# Tuning a minibinder for a T9SS sorting domain

The target is a T9SS type A sorting domain-containing protein from Carboxylicivirga.

Target sequence: MVTLTGVSTLATNLSNEDLYKSLKVYPNPVINEMTIDITNDMAKQIRVFNSTGRIVKAFVQSNELNSIPMGDLPQGIYFLQIKLESSDTTLTRKIVKR

Starting binder: PSRLERLLERARRLARENPHFAEQIENVMDMIELKLRYMAAGGDEDSDEDEERVASIARTPLDEIEKAIAQS

Structure prediction before any mutation:
């Protein structure tokens, strides 16, 4: 079967390592805008936290969000947290804002 | 130990025992360590609410990773 529709044979072999590699965020360090690139899934929730855990950016259920404006934020360390729609998995990335 | 210190120790143990998840756990450890350093420096954010906020943010991915390990 070359189609993957209803494929149960891959369910036991979908490792969390593959899910964690599905998210690419660039550039990092970022100056103005960071790109969110997710393979084979979509973001259900996107949150950017400053170093004290306060939310500075938040987006929900956006099929068209491919970038996050960062230019209005002070230089520093931020944390990106994304909840994936299909896998319901939470991915975290450290972001350096220049 | 504080709740963040306990979470950090948990994250360190998980990373040592599970190298395949180490990169993802390191991102969570960085978050916890940065908050602990800020609190140790006497920052205005050492309220119980702020500590719990960071702990909750860190706990979610650690719980998910631990569950994935148990299901492997």
């Amino acid at each position: 079967m070359v189609t993957l529709t209803g494929v149960s044979t891959l369910a036991t072999n979908l490792s969390n390592e593959d899910l964690y590699k599905s998210l690419k965020v660039y550039p990092n360090p970022v100056i103005n805008e960071m790109t969110i690139d997710i393979t084979n899934d979509m973001a259900k929730q996107i949150r950017v936290f400053n170093s004290t855990g306060r939310i500075v950016k938040a987006f929900v259920q956006s099929n068209e969000l491919n970038s996050i404006p960062m230019g209005d934020l002070p230089q520093g360390i931020y944390f990106l947290q994304i909840k994936l729609e299909s896998s319901d998995t939470t991915l975290t990335r450290k972001i350096v804002k220049r | 130990p504080s709740r963040l210190e306990r979470l950090l120790e948990r994250a360190r143990r998980l990373a040592r025992e599970n190298p395949h998840f180490a990169e993802q756990i390191e991102n969570v450890m960085d978050m916890i360590e940065l908050k602990l350093r800020y609190m140790a420096a006497g920052g205005d954010e050492d309220s119980d609410e702020d500590e719990e906020r960071v702990a909750s943010i860190a706990r979610t991915p650690l719980d998910e990773i631990e569950k994935a390990i148990a299901q492997s």

Every structure and outcome here is computed, with no affinities measured.

## 1. K35->E and I65->G

Think of K35->E plus I65->G as a large predicted downgrade to binding. In the starting design, our parent, binder K35 on helix 2 grazes target S51 and T52, while I65 on helix 3 rests against target Y20. The variant cannot be placed confidently on the target. Glycine removes a hydrophobic side chain and may loosen the helix, but the charge reversal could also be responsible.

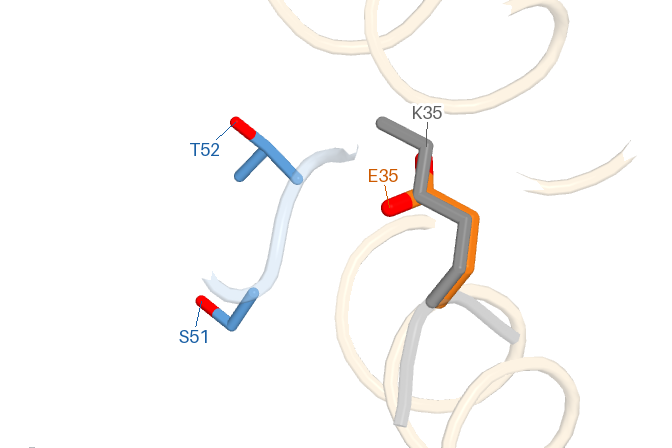
K35->E near target S51 and T52, with the old side chain gray, the new one orange and target residues blue. These views use one predicted model apiece and draw its polar contacts as dashes; the text goes by what most predictions agree on, which may be fewer bonds.

## 2. V54->K

Compared with the parent, the binder carrying V54->K shows a large loss of predicted affinity. Binder V54, on helix 3, only brushes the target loop at T52 and G53, yet lysine leaves no reliable docking arrangement. A long, charged side chain may fit poorly so near the target's positive R54.

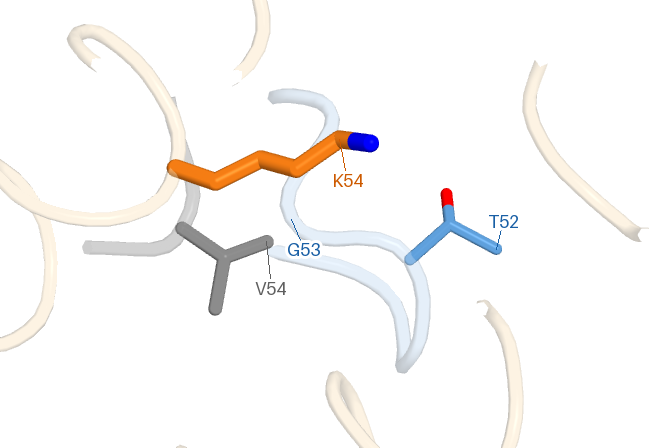
V54->K beside target T52 and G53.

## 3. F21->Y and N27->H

Versus the parent, the F21->Y and N27->H variant is predicted to be the stronger binder. On helix 2, F21 lay against target N16 and Y20, whereas Y21 finds no consistent partner. N27 touched target T92 and R93 and hydrogen-bonded to the K94 backbone; H27 keeps only R93.

Those losses don't explain the gain, which may come from elsewhere. Binder E23, Y38 and V54 now meet target Y20, I77 and F79 respectively, although I65 leaves Y20. Both mutations carry forward.

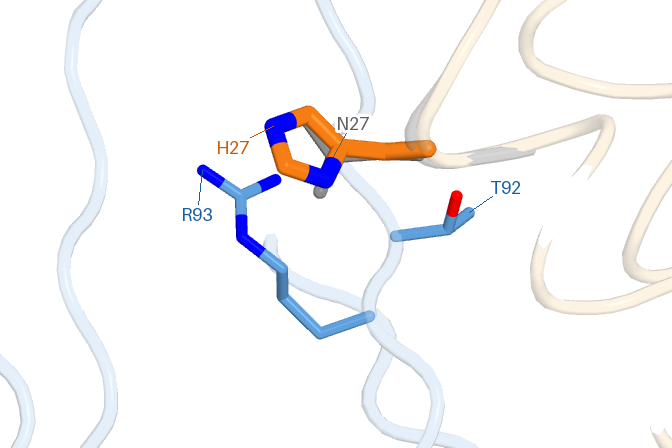
N27->H with target T92 and R93.

## 4. K35->M and Q or E at 64: E64->Q

With K35->M and E64->Q, predicted target binding is enhanced. In this parent, binder K35 hydrogen-bonds to the backbone of target S51. M35 instead packs against target F79, a natural partner for a flexible, nonpolar side chain. On helix 3, Q64 keeps E64's hydrogen bond to the target T90 backbone but gives up its other contacts with T89 and T90.

Binder Q24 and A68 also reach target N16, and I57 reaches F79, while E23, H27 and V54 lose the contacts they had just made. Neither mutation can take sole credit, and both join the parent.

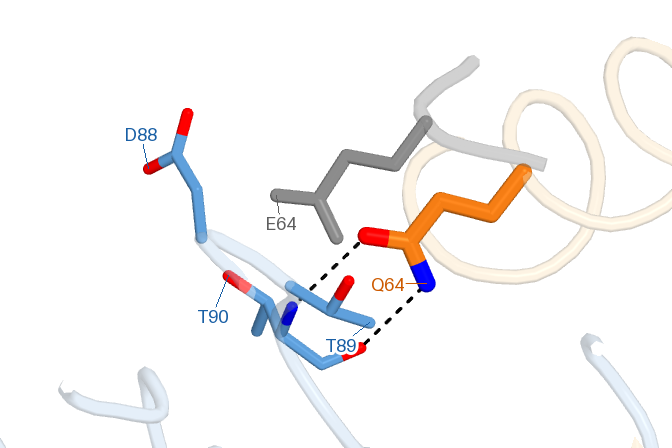
E64->Q beside target D88, T89 and T90.

## 5. I57->V and Q64->I

Think of I57->V with Q64->I as a major downgrade to modelled binding. Binder I57, on helix 3, nestles against target F49, F79 and Q81, with a backbone hydrogen bond to Q81. Valine is a carbon smaller, and isoleucine at 64 lacks the amide that bonds to target T90. Either change could explain why no convincing complex emerges.

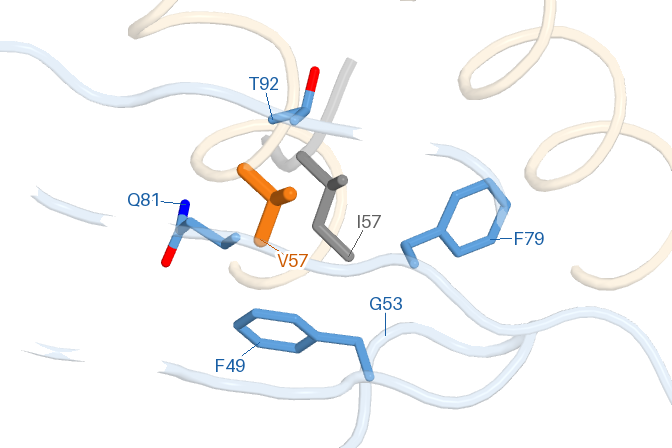
I57->V among target F49, G53, F79, Q81 and T92.

## 6. D50->F

Against the parent, the binder carrying D50->F shows a steep drop in predicted affinity. Binder D50, on helix 3, sits against target T52, but phenylalanine makes no lasting contact and the binder shifts. Binder H20 and E23 gain hydrogen bonds to target E17 and Y20, while L34, M35 and Y38 come off K94, F79 and S51. A bulky aromatic ring seems ill suited to this polar loop.

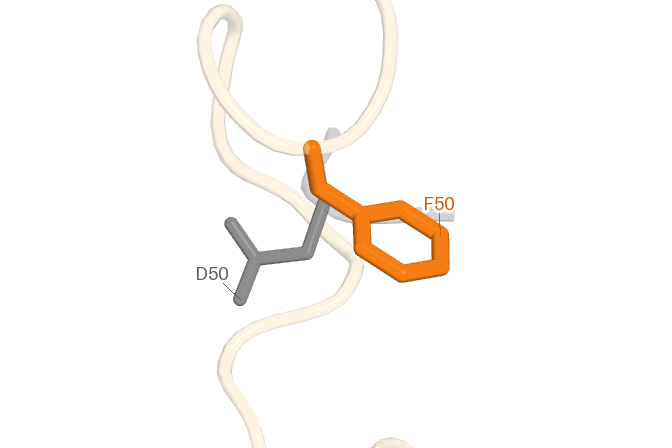
D50->F, with no target residue near enough to draw.

## 7. R53->Q and I65->H

The R53->Q and I65->H variant is expected to bind far more weakly than the parent. Binder R53, on helix 3, hydrogen-bonds to the target T52 backbone and lies along G53 and R54, while I65 now just skims target N16. The variant has no trustworthy pose. Losing arginine's hold on the loop is a plausible cause, though this pair cannot establish it.

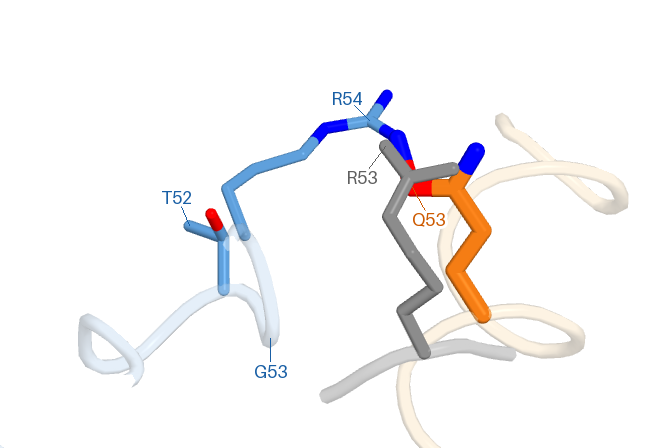
R53->Q at target T52, G53 and R54.

## 8. L34->Y and A68->S

With L34->Y and A68->S, computed binding is diminished. On helix 2, L34 touches target K94, and the larger tyrosine adds I77 and F79. On helix 3, serine loses A68's contact with target N16.

The binder also moves. H27 trades its hydrogen bond to target Y20 for one to R93, I57 picks up G53, and Q24 lets go of N16 and Y20. The extra packing may come at the expense of contacts with the target's helix.

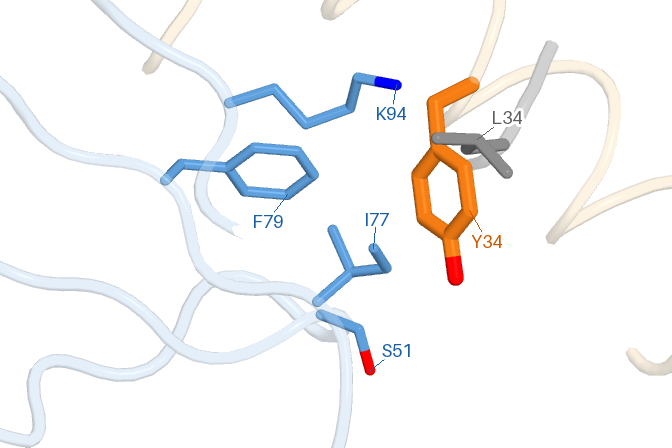
L34->Y among target S51, I77, F79 and K94.

## 9. R53->A

Think of R53->A as a severe downgrade to predicted binding. Alanine cannot replace the arginine's hydrogen bond to target T52 or its packing along the loop, and the model finds no dependable pose. With this mutation isolated, binder R53 appears to be worth more than any repulsion from target R54 costs.

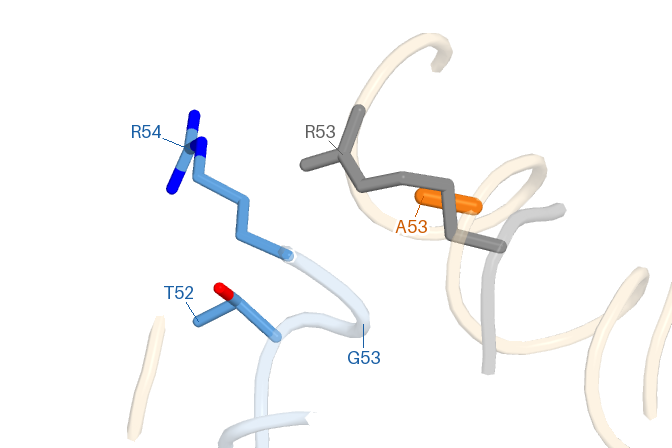
R53->A facing target T52, G53 and R54.

## 10. L34->D

Compared with the parent, the binder carrying L34->D shows a gain in predicted affinity. Leucine merely leaned on target K94, while aspartate forms a salt bridge with it. No other contact changes, so matching the lysine's charge is the likely reason. This design becomes the parent.

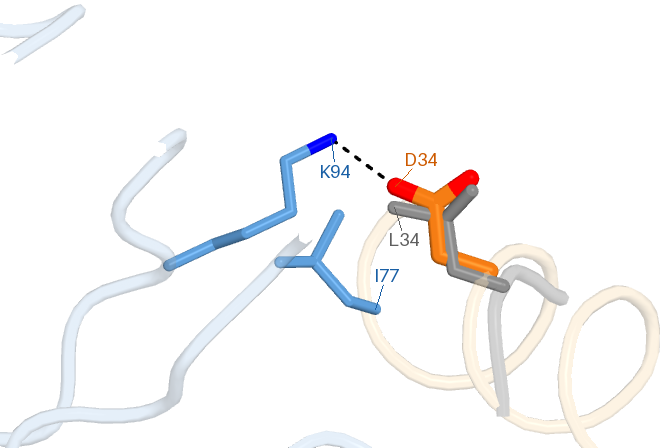
L34->D near target I77 and K94.

## 11. H20->Q and P61->E

Versus the parent, the H20->Q and P61->E variant is predicted to be much the weaker binder. Binder H20, on helix 2, makes glancing contact with target E17, and P61, on helix 3, packs against target T92. The variant fails to dock convincingly. Proline's closer contact makes its replacement the likelier cause, but the pair leaves that open.

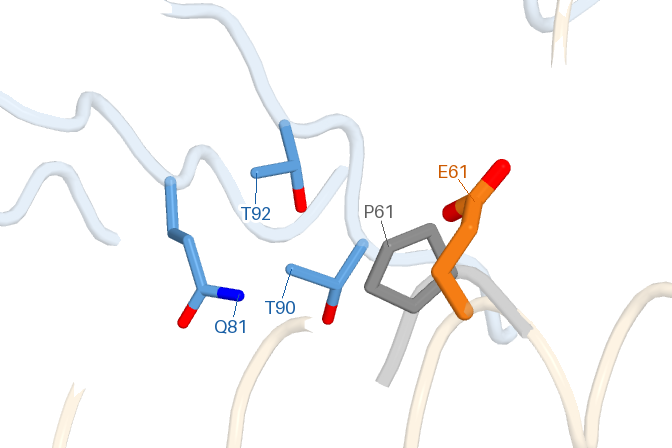
P61->E near target Q81, T90 and T92.

## 12. H20->Q and S72->Q

With H20->Q and S72->Q, predicted binding is essentially preserved. Binder Q20 grazes target E17 just as histidine did, and position 72, at the binder's tail, has no regular partner either way. A new hydrogen bond from binder Q24 to E17 brings no clear benefit, so the parent stays.

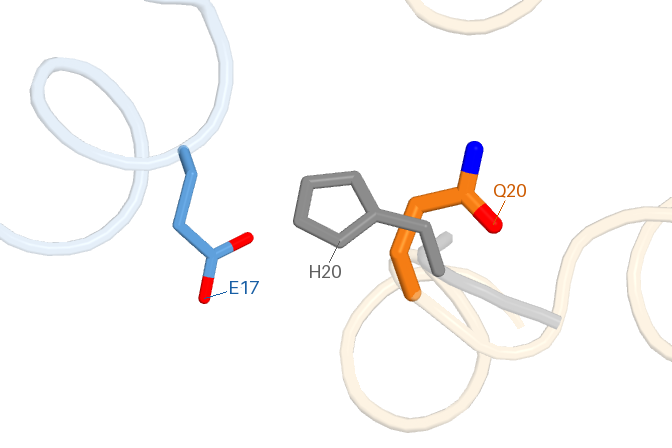
H20->Q beside target E17.

## 13. P61->E

Think of P61->E alone as a large downgrade to expected binding. The confident placement disappears again, so this mutation is enough to account for design 11. Proline's compact ring probably fits against target T92 in a way that a long, charged side chain cannot, and it may also shape helix 3.

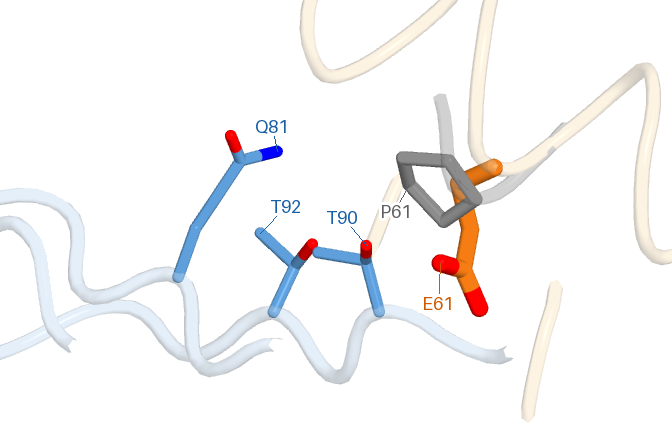
P61->E with target Q81, T90 and T92.

## 14. D50->N and A68->S

Relative to the parent, the binder carrying D50->N and A68->S shows little change in predicted affinity. N50 rests on target T52 as aspartate did, suggesting that size and polarity matter more here than charge. S68 stays against target N16 and adds a hydrogen bond, which hints that tyrosine was the trouble in design 8. Neither mutation is kept.

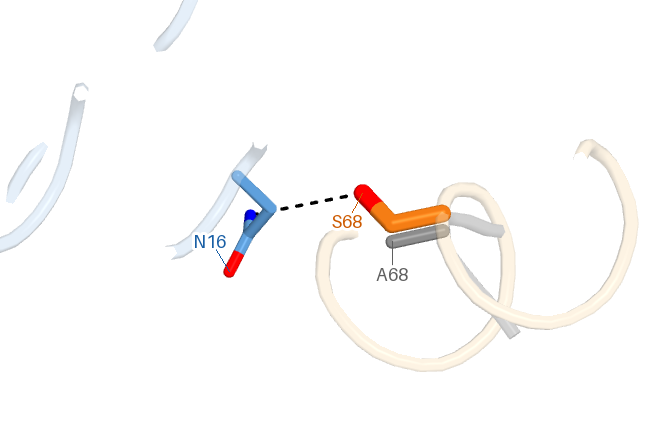
A68->S next to target N16.

## 15. D34->T and P61->R

The D34->T and P61->R variant is predicted to bind much more weakly than the parent. Threonine cannot form D34's salt bridge with target K94, and arginine replaces the proline on target T92. No credible complex results. That fits the earlier sensitivity at 61, though both mutations may contribute.

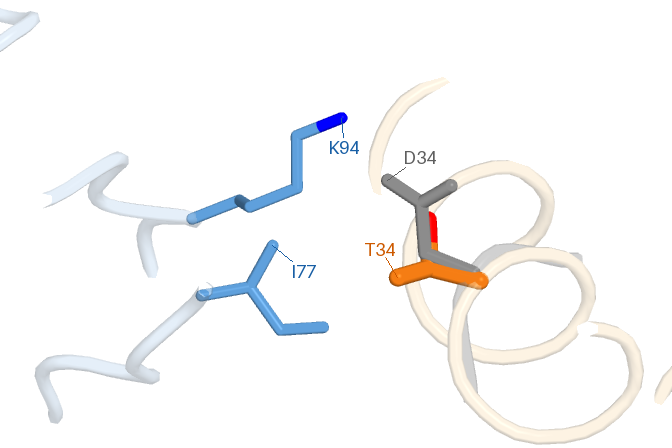
D34->T near target I77 and K94.

## 16. R53->N and P61->D

With R53->N and P61->D, modelled binding is sharply diminished. Asparagine likely falls short of arginine's reach along the target's T52 to R54 loop, and aspartate puts a charge where proline met T92. The binder has no reliable placement, as with every other substitution tried at either position.

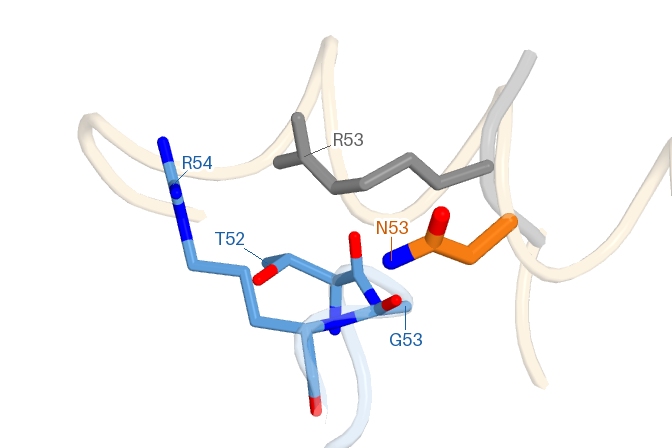
R53->N by target T52, G53 and R54.

## What this target wants

The best design overall is number 10, which carries F21->Y, N27->H, L34->D, K35->M and E64->Q. It has a confidently modelled interface and is predicted to bind far better than the start.

Final binder: PSRLERLLERARRLARENPHYAEQIEHVMDMIEDMLRYMAAGGDEDSDEDEERVASIARTPLDQIEKAIAQS

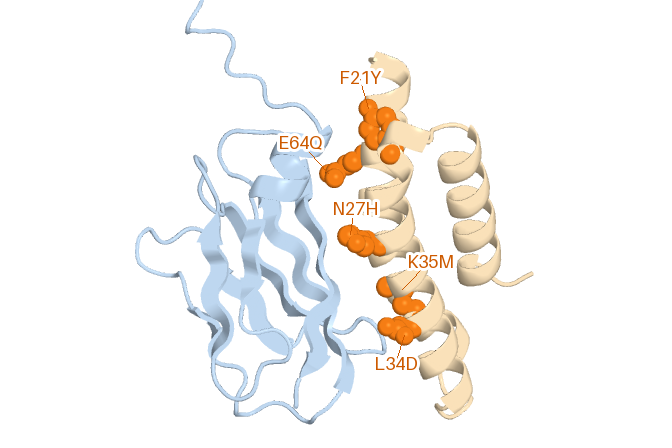
The final complex, with the target pale blue, the binder pale orange and side chains changed from the start as orange spheres.

The predictions favor a nonpolar center, with binder M31, M35 and I57 on target F79, I57 also on F49, and Y38 on I77. Beside it, they favor acidic side chains at binder 30 and 34 to pair with target K94. Binder Q24 and H27 supply hydrogen bonds to target N16 and Y20, and Q64 bonds to the T90 backbone, though none of these was tested alone.

Single mutations give the clearest guidance. Keep arginine at binder 53 for the target's loop, despite the nearby like charge, and proline at 61 against target T92. Binder position 50 seems to need something small and polar, while 20, 68 and 72 appear more forgiving. The predictions argue against lysine at 54, phenylalanine at 50, charged replacements for P61 and shorter side chains at 53.